# Designing a minibinder against a DUF3168 domain protein

The target is a DUF3168 domain-containing protein from Oscillospiraceae.

Target sequence: MKEPKDVRAILTATGLPVAYRMWEEGKSPDPPFCVYYAGQANNMAADGVVYFSAQRYTIELYTDAKEPETEALVERALTAAGIYWTKDETYIESEHMHEIIYEIEV

Starting minibinder: QPDLRSIIRSAFLYARSQYRQRMGRRPADELFETIGRDPEIKDRFVARYLAALREKGEVTAEDLLEIVEEALR

Predicted structure:
């Protein structure tokens, strides 16, 4: 039986700075860095009994430039952990950063 | 003493992410670029957002929309 996955541990192993939700006490580093946060629990139920449960997380990678190698660090870590991920990307003009958004279930 | 610029960026990004979860990617991108381009608007928004977090422990989607509206005035 597979143990629950520790998203923070997976992200920390990439060597990138990581925080849950936002950086405490103004310790946000320069890019690249990650933040992650939990979404709704993904439950399936029948007759009022939960028989499947997965936790959704969003992972946001921030980079100064388009950095495929940095993105690969996160993607390889997730894949190696057996986590299916989807990817979206946007550019934050006011912050001069790329934001890569991964949606996962663990 | 905490680095104010770092606090503002961190709060701004998370608020933007919360708004996106509720309202969708394109509305969040457009609105938070408007807020982020003007340092005075951004600072007012973040100050109000952090105050709400301290008072209530959380910011609801309705609170977030109100804070955005006030900051854009």
């Amino acid at each position: 039986m597979k143990e629950p996955k520790d998203v923070r541990a997976i992200l920390t192993a990439t060597g990138l700075p990581v925080a849950y939700r936002m950086w405490e006490e103004g310790k946000s580093p320069d890019p690249p860095f990650c933040v992650y946060y939990a979404g709704q629990a993904n439950n399936m139920a029948a007759d009022g009994v939960v028989y499947f449960s997965a936790q959704r997380y969003t992972i946001e990678l921030y980079t100064d430039a388009k950095e495929p190698e940095t993105e690969a660090l996160v993607e390889r870590a997730l894949t190696a952990a057996g986590i299916y991920w989807t990817k979206d990307e946007t550019y934050i003009e006011s912050e001069h950063m790329h934001e890569i958004i991964y949606e996962i279930e663990v | 003493q905490p680095d104010l610029r770092s606090i503002i960026r961190s709060a701004f990004l998370y608020a933007r992410s919360q708004y996106r979860q509720r309202m969708g990617r394109r509305p969040a991108d457009e609105l938070f670029e408007t807020i982020g381009r003007d340092p005075e608007i951004k600072d007012r928004f973040v100050a109000r957002y952090l105050a709400a977090l301290r008072e209530k422990g959380e910011v609801t989607a309705e609170d977030l929309l109100e804070i955005v509206e006030e900051a854009l005035r």

All structures here are predictions, and the binding outcomes are computed from their interfaces rather than measured.

## The first helix and the target's W23 loop

The first variant changes the binder's S to T at position 10, and is predicted to weaken binding sharply. S10 sits in the first helix, against the target's W23, and hydrogen bonds to that residue's backbone. T10 touches the target's M22, W23 and S28 but bonds to S28 instead, while the binder's R9 loses its own bond to S28. Even an extra methyl group seems to disturb this spot.

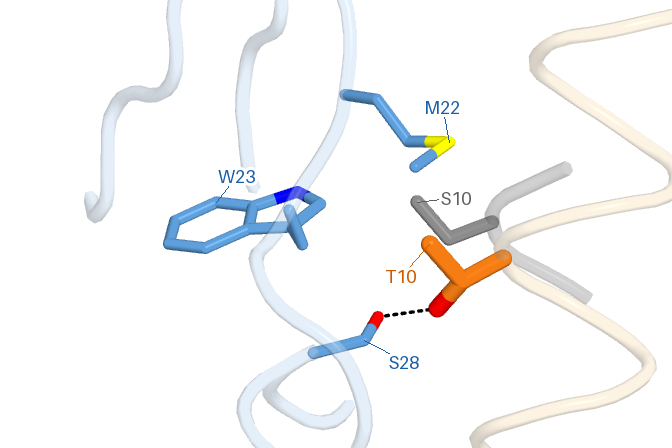
S to T at position 10 beside the target's M22, W23 and S28, with the old side chain gray, the new one orange and target residues blue. The close-ups each come from a single predicted structure, whose polar contacts are dashed; only those that persist from model to model count as bonds in the text.

With S to M at position 10, the design is less likely to bind, by the model. Methionine reaches the target's W23, S28 and F33, but has no hydroxyl to bond with the W23 backbone. The binder's S6 and R9 also lose hydrogen bonds to the loop, so the added nonpolar contact apparently costs more than it brings.

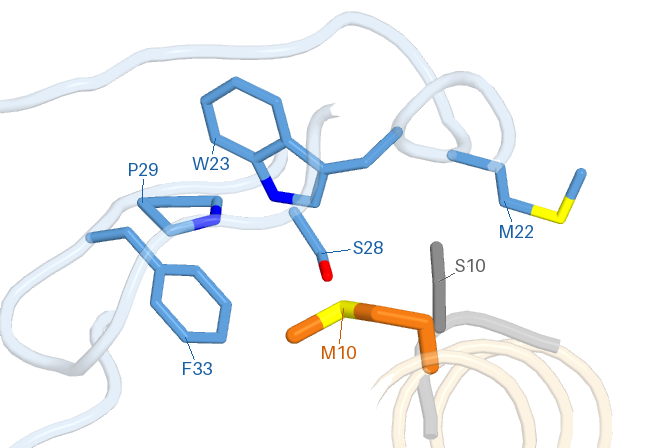
S to M at position 10, with the target's W23, S28, P29 and F33.

Pairing S to D at position 6 with F to Y at position 32 underperforms badly in silico. The binder's S6 hydrogen bonds to the target backbone from G26 to S28, whereas D6 finds no lasting partner, perhaps because the loop is already acidic. On the second helix, Y32 gains contact with the target's I92 and a hydrogen bond to E95, but the pair still loses.

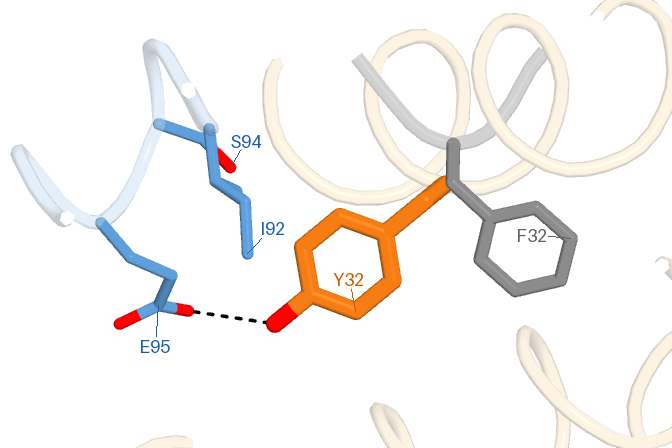
F to Y at position 32, with the target's I92, S94 and E95.

I to A at position 7 leaves predicted binding about the same. The binder's I7 rests against the target's G26, and the smaller A7 against E25. Isoleucine's bulk seems to contribute little, and the starting design remains the incumbent, the best so far.

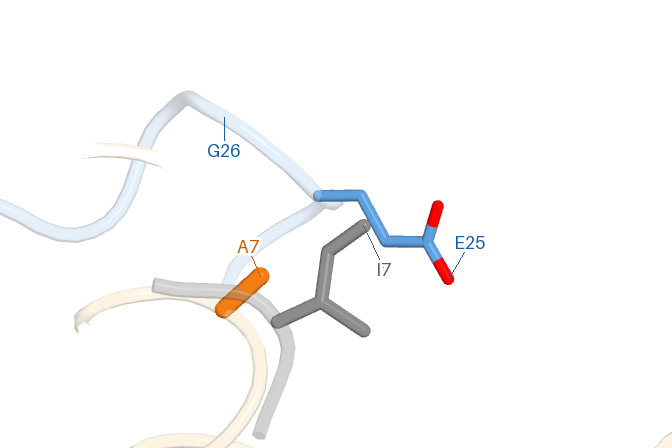
I to A at position 7, near the target's E25 and G26.

## Along the target's sheet and its flanks

Next come A to L at position 11 and S to K at position 17, together predicted to weaken binding greatly. The binder's S17 lies against the target's Y37 and hydrogen bonds to E60. K17 forms a salt bridge with E60 and reaches the target's R21, while L11 loses alanine's faint contact with M22. The binder shifts and sheds hydrogen bonds at S6 and R9, suggesting that the larger side chains do not fit the original pose.

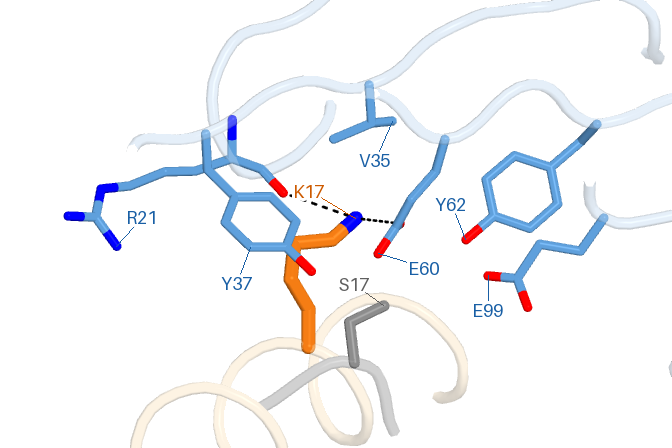
S to K at position 17, among the target's R21, Y37, E60 and Y62.

The model finds binding about equally likely after R to Y at position 37. On the binder's second helix, R37 only grazes the target's S94, while tyrosine lies against both E93 and S94. This extra contact brings no clear benefit and is not kept.

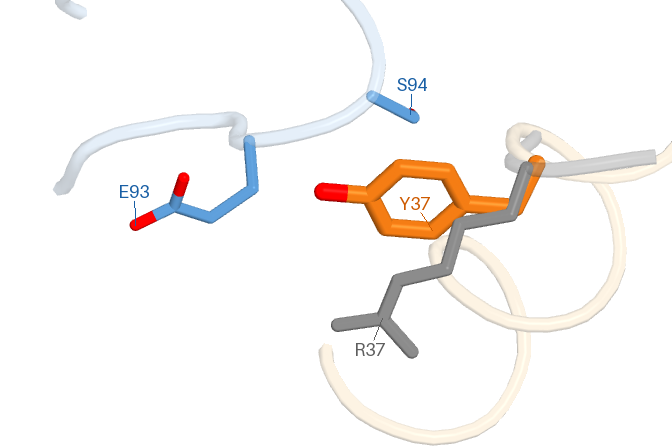
R to Y at position 37, beside the target's E93 and S94.

I to Y at position 7 outperforms the incumbent in silico. Where isoleucine meets only the target's G26, tyrosine spreads across M22, E24 and E25. The binder's R9 also gains contact with the target's M97, though S6 loses its bond to the S28 backbone. Since alanine makes no difference here, the gain plausibly comes from the ring covering more of the loop. Y7 is carried forward in the new incumbent.

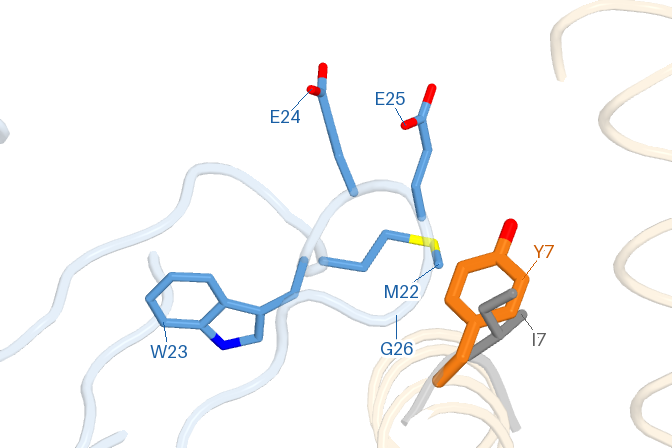
I to Y at position 7, with the target loop from M22 to G26.

A variant combining S to E at position 10 and L to F at position 13 is far less likely to bind, by the model. F13 keeps leucine's contacts with the target's Y62 and M97 and adds I92 and E95. E10 touches the target's W23 and F33 but loses the bond to the W23 backbone. That loss accompanies all the replacements of S10, although here F13 may share the blame.

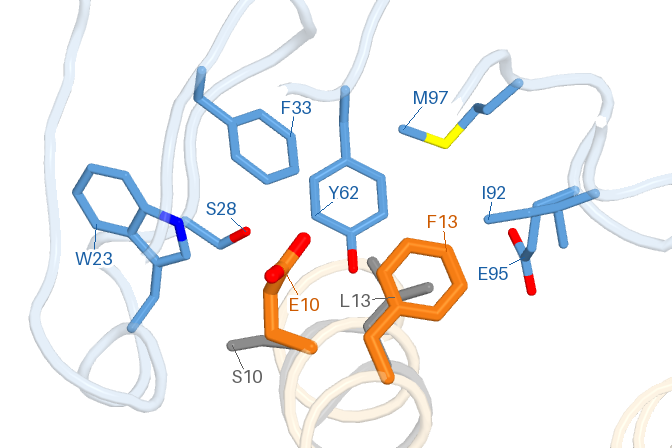
S to E at position 10 and L to F at position 13, with the target's W23, F33, Y62 and M97.

Y to E at position 14 performs on a par with the incumbent in silico. Both side chains touch the target's R21 and M22, and glutamate adds a salt bridge with R21. The charge pairing may simply offset the loss of the ring. Y14 stays.

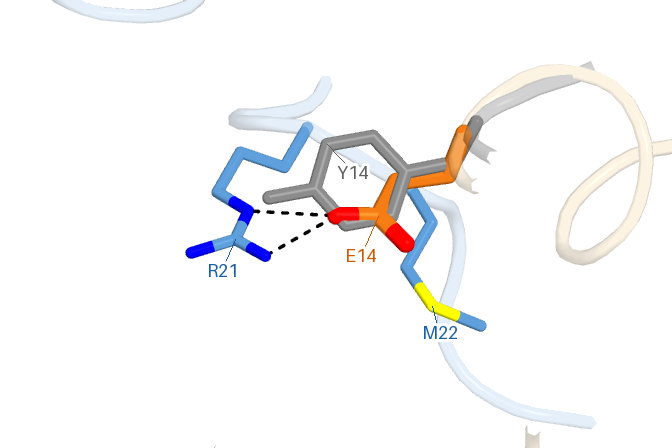
Y to E at position 14, next to the target's R21 and M22.

## The target's acidic patches

Changing S to G at position 17 and R to V at position 25 is predicted to weaken binding. Glycine gives up the hydrogen bond to the target's E60 and most contact with Y37, and it also tends to destabilize helices. On the binder's second helix, valine cannot reproduce arginine's salt bridge to the target's D88 or its bond to the E89 backbone. This variant alone cannot separate the two effects.

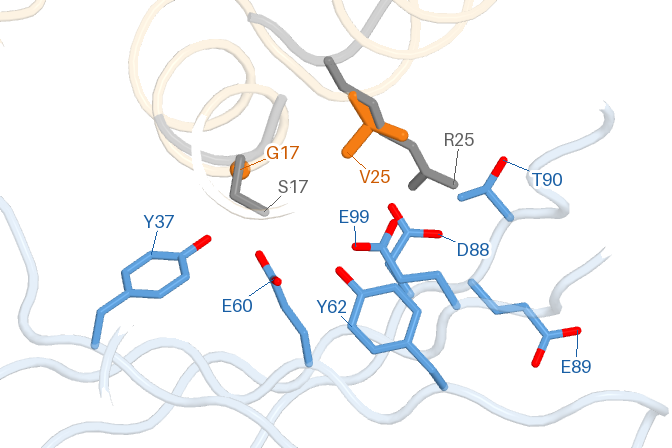
S to G at position 17 and R to V at position 25, with the target's Y37, E60, D88 and E89.

R to I at position 16, together with L to Y at position 50, underperforms by a wide margin in silico. The binder's R16 lies along the target's I92 and forms a salt bridge with E99, whereas the short, uncharged I16 merely brushes I92. On the third helix, Y50 reaches the target's E25, where leucine only skims M22. The lost salt bridge is a plausible cause, though Y50 could contribute.

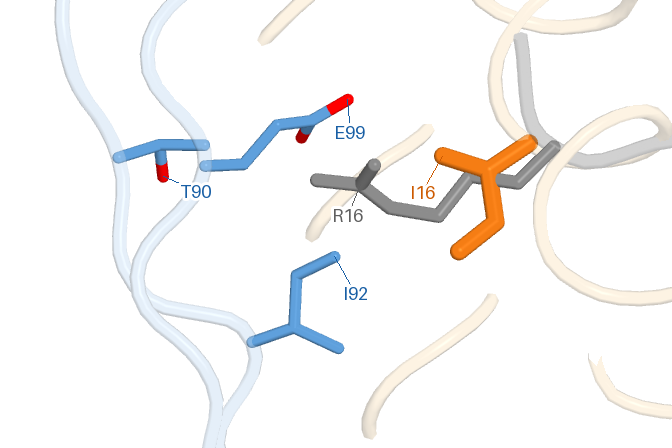
R to I at position 16, with the target's T90, I92 and E99.

The model rates binding as less likely with G to K at position 36 and K to E at position 42. The binder's K42 forms a salt bridge with the target's E95, and E42, with its charge reversed, makes no stable contact. K36 takes over the bridge and touches the target's S94, but the binder's F12, L13 and R16 lose contacts nearby. Supplying the same charge from another helix does not seem to preserve the fit.

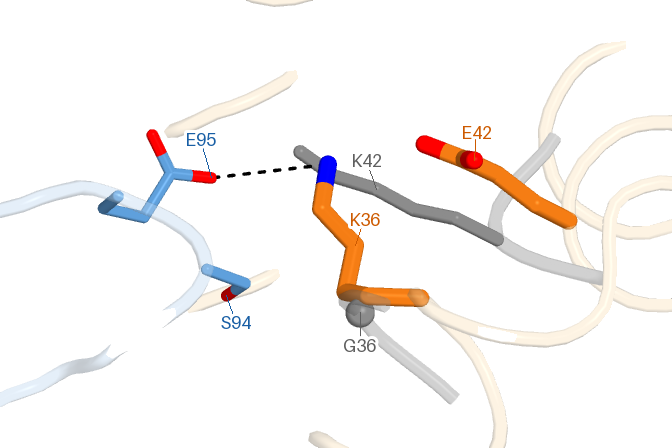
G to K at position 36 and K to E at position 42, by the target's S94 and E95.

Predicted binding is essentially unchanged by R to Y at position 25. Tyrosine gives up the salt bridge to the target's D88 and the bond to the E89 backbone, and rests against D88 and I101 instead. That bridge therefore looks replaceable, at least by a large side chain that stays in contact. The incumbent keeps R25.

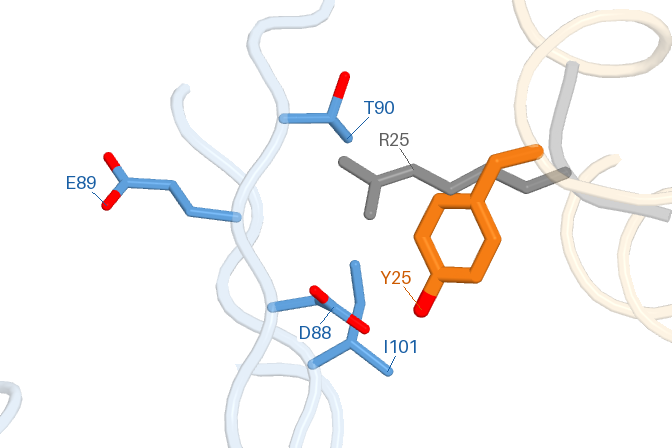
R to Y at position 25, with the target's D88, E89, T90 and I101.

R to F at position 9 plus R to M at position 16 is predicted to weaken binding severely. F9 keeps contact with the target's F33 and M97 and adds E95, but cannot make arginine's hydrogen bonds to S28 and the P29 backbone. M16 still touches the target's I92 but has no charge for E99. Nonpolar contact appears a poor substitute for these polar links, though neither mutation is tested alone.

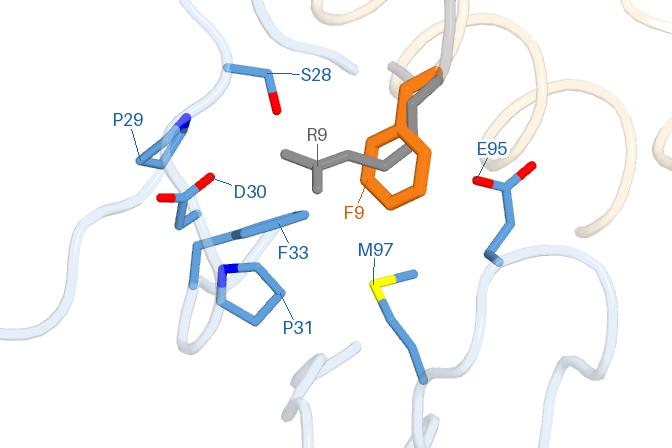
R to F at position 9, with the target's S28, P29, F33, E95 and M97.

## Around the target's Y62 and the M22 to D30 loop

The combination of L to I at position 13 and F to L at position 32 underperforms in silico. I13 keeps contact with the target's M97 but leaves Y62 for S28 and F33. L32, like phenylalanine, hardly reaches the target's S94. The pose moves, and the binder's R9 trades its loop hydrogen bonds for a salt bridge with the target's D64. Isoleucine's branching near the backbone may be responsible, or L32 may alter how the binder's helices meet.

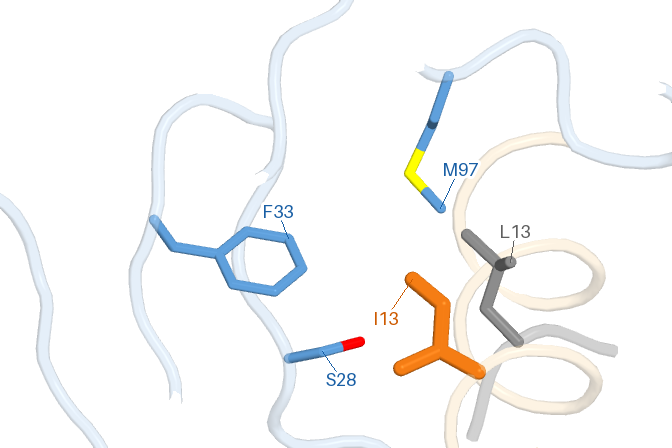
L to I at position 13, with the old binder overlaid on the new pose and the target's S28, F33 and M97.

S to K at position 6, along with P to A at position 27, is predicted to strengthen binding. In the incumbent, S6 makes only glancing contact with the target's S28. K6 lies against S28, hydrogen bonds to it through its own backbone and forms a salt bridge with D30, although the binder's R9 loses its bond to S28.

Position 27, in the second helix, has no consistent target contact with either residue. Lysine's fit to the acidic loop is the more visible explanation, but removing proline could also help the helix. Both mutations join the incumbent.

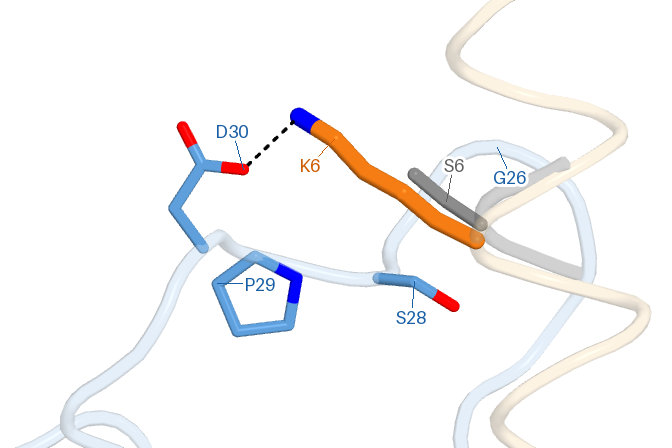
S to K at position 6, with the target's G26, S28, P29 and D30.

With L to G at position 50 and L to I at position 53, binding becomes much less likely, by the model. Both leucines, on the binder's third helix, make only marginal contact with the target's M22, and their replacements lose it. Such small contact changes do not explain the drop. The leucines may instead support the binder's own fold.

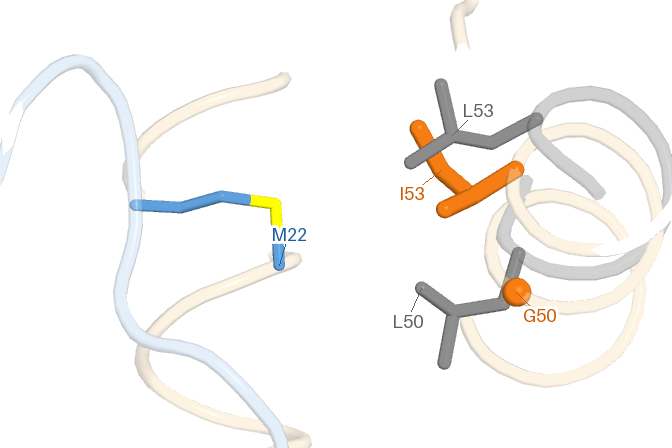
L to G at position 50 and L to I at position 53, near the target's M22.

## What this target wants

The best design carries K6, Y7 and A27. It has a confidently modelled interface and far outperforms the starting design in silico.

Final sequence: QPDLRKYIRSAFLYARSQYRQRMGRRAADELFETIGRDPEIKDRFVARYLAALREKGEVTAEDLLEIVEEALR

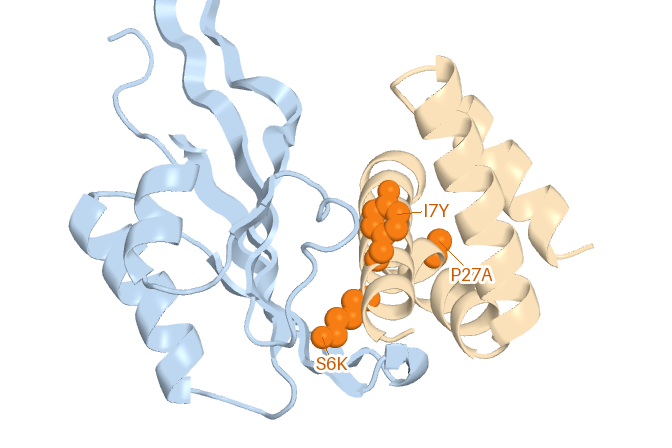
The final complex, with the target pale blue, the binder pale orange and side chains that differ from the start as orange spheres.

The predictions favor an interface carried mainly by the binder's first helix. Along the target's loop, they favor a positive side chain at position 6 for D30, a broad aromatic at 7 over M22, E24 and E25, and a small serine at 10 to bond with the W23 backbone.

Across the sheet, the preferred set is R9 against the target's F33 and the P29 backbone, L13 on Y62, S17 by Y37 and E60, and R16 reaching E99. Much of this evidence comes from paired mutations, so individual preferences are less certain. The binder's R20 also bridges the target's E60 and E99, and its E33 bonds to E93 and S94, though neither is varied. K42 supplies a positive partner for the target's E95.

Binder positions 14, 25 and 37 tolerate the alternatives tried singly. The predictions argue against enlarging S10, and more tentatively against acids at 6 or 42, nonpolar replacements for R9 and R16, and disturbing the third helix's leucines. Several variants add contacts and still lose, so new contacts look most useful when they preserve the pose and its key polar links.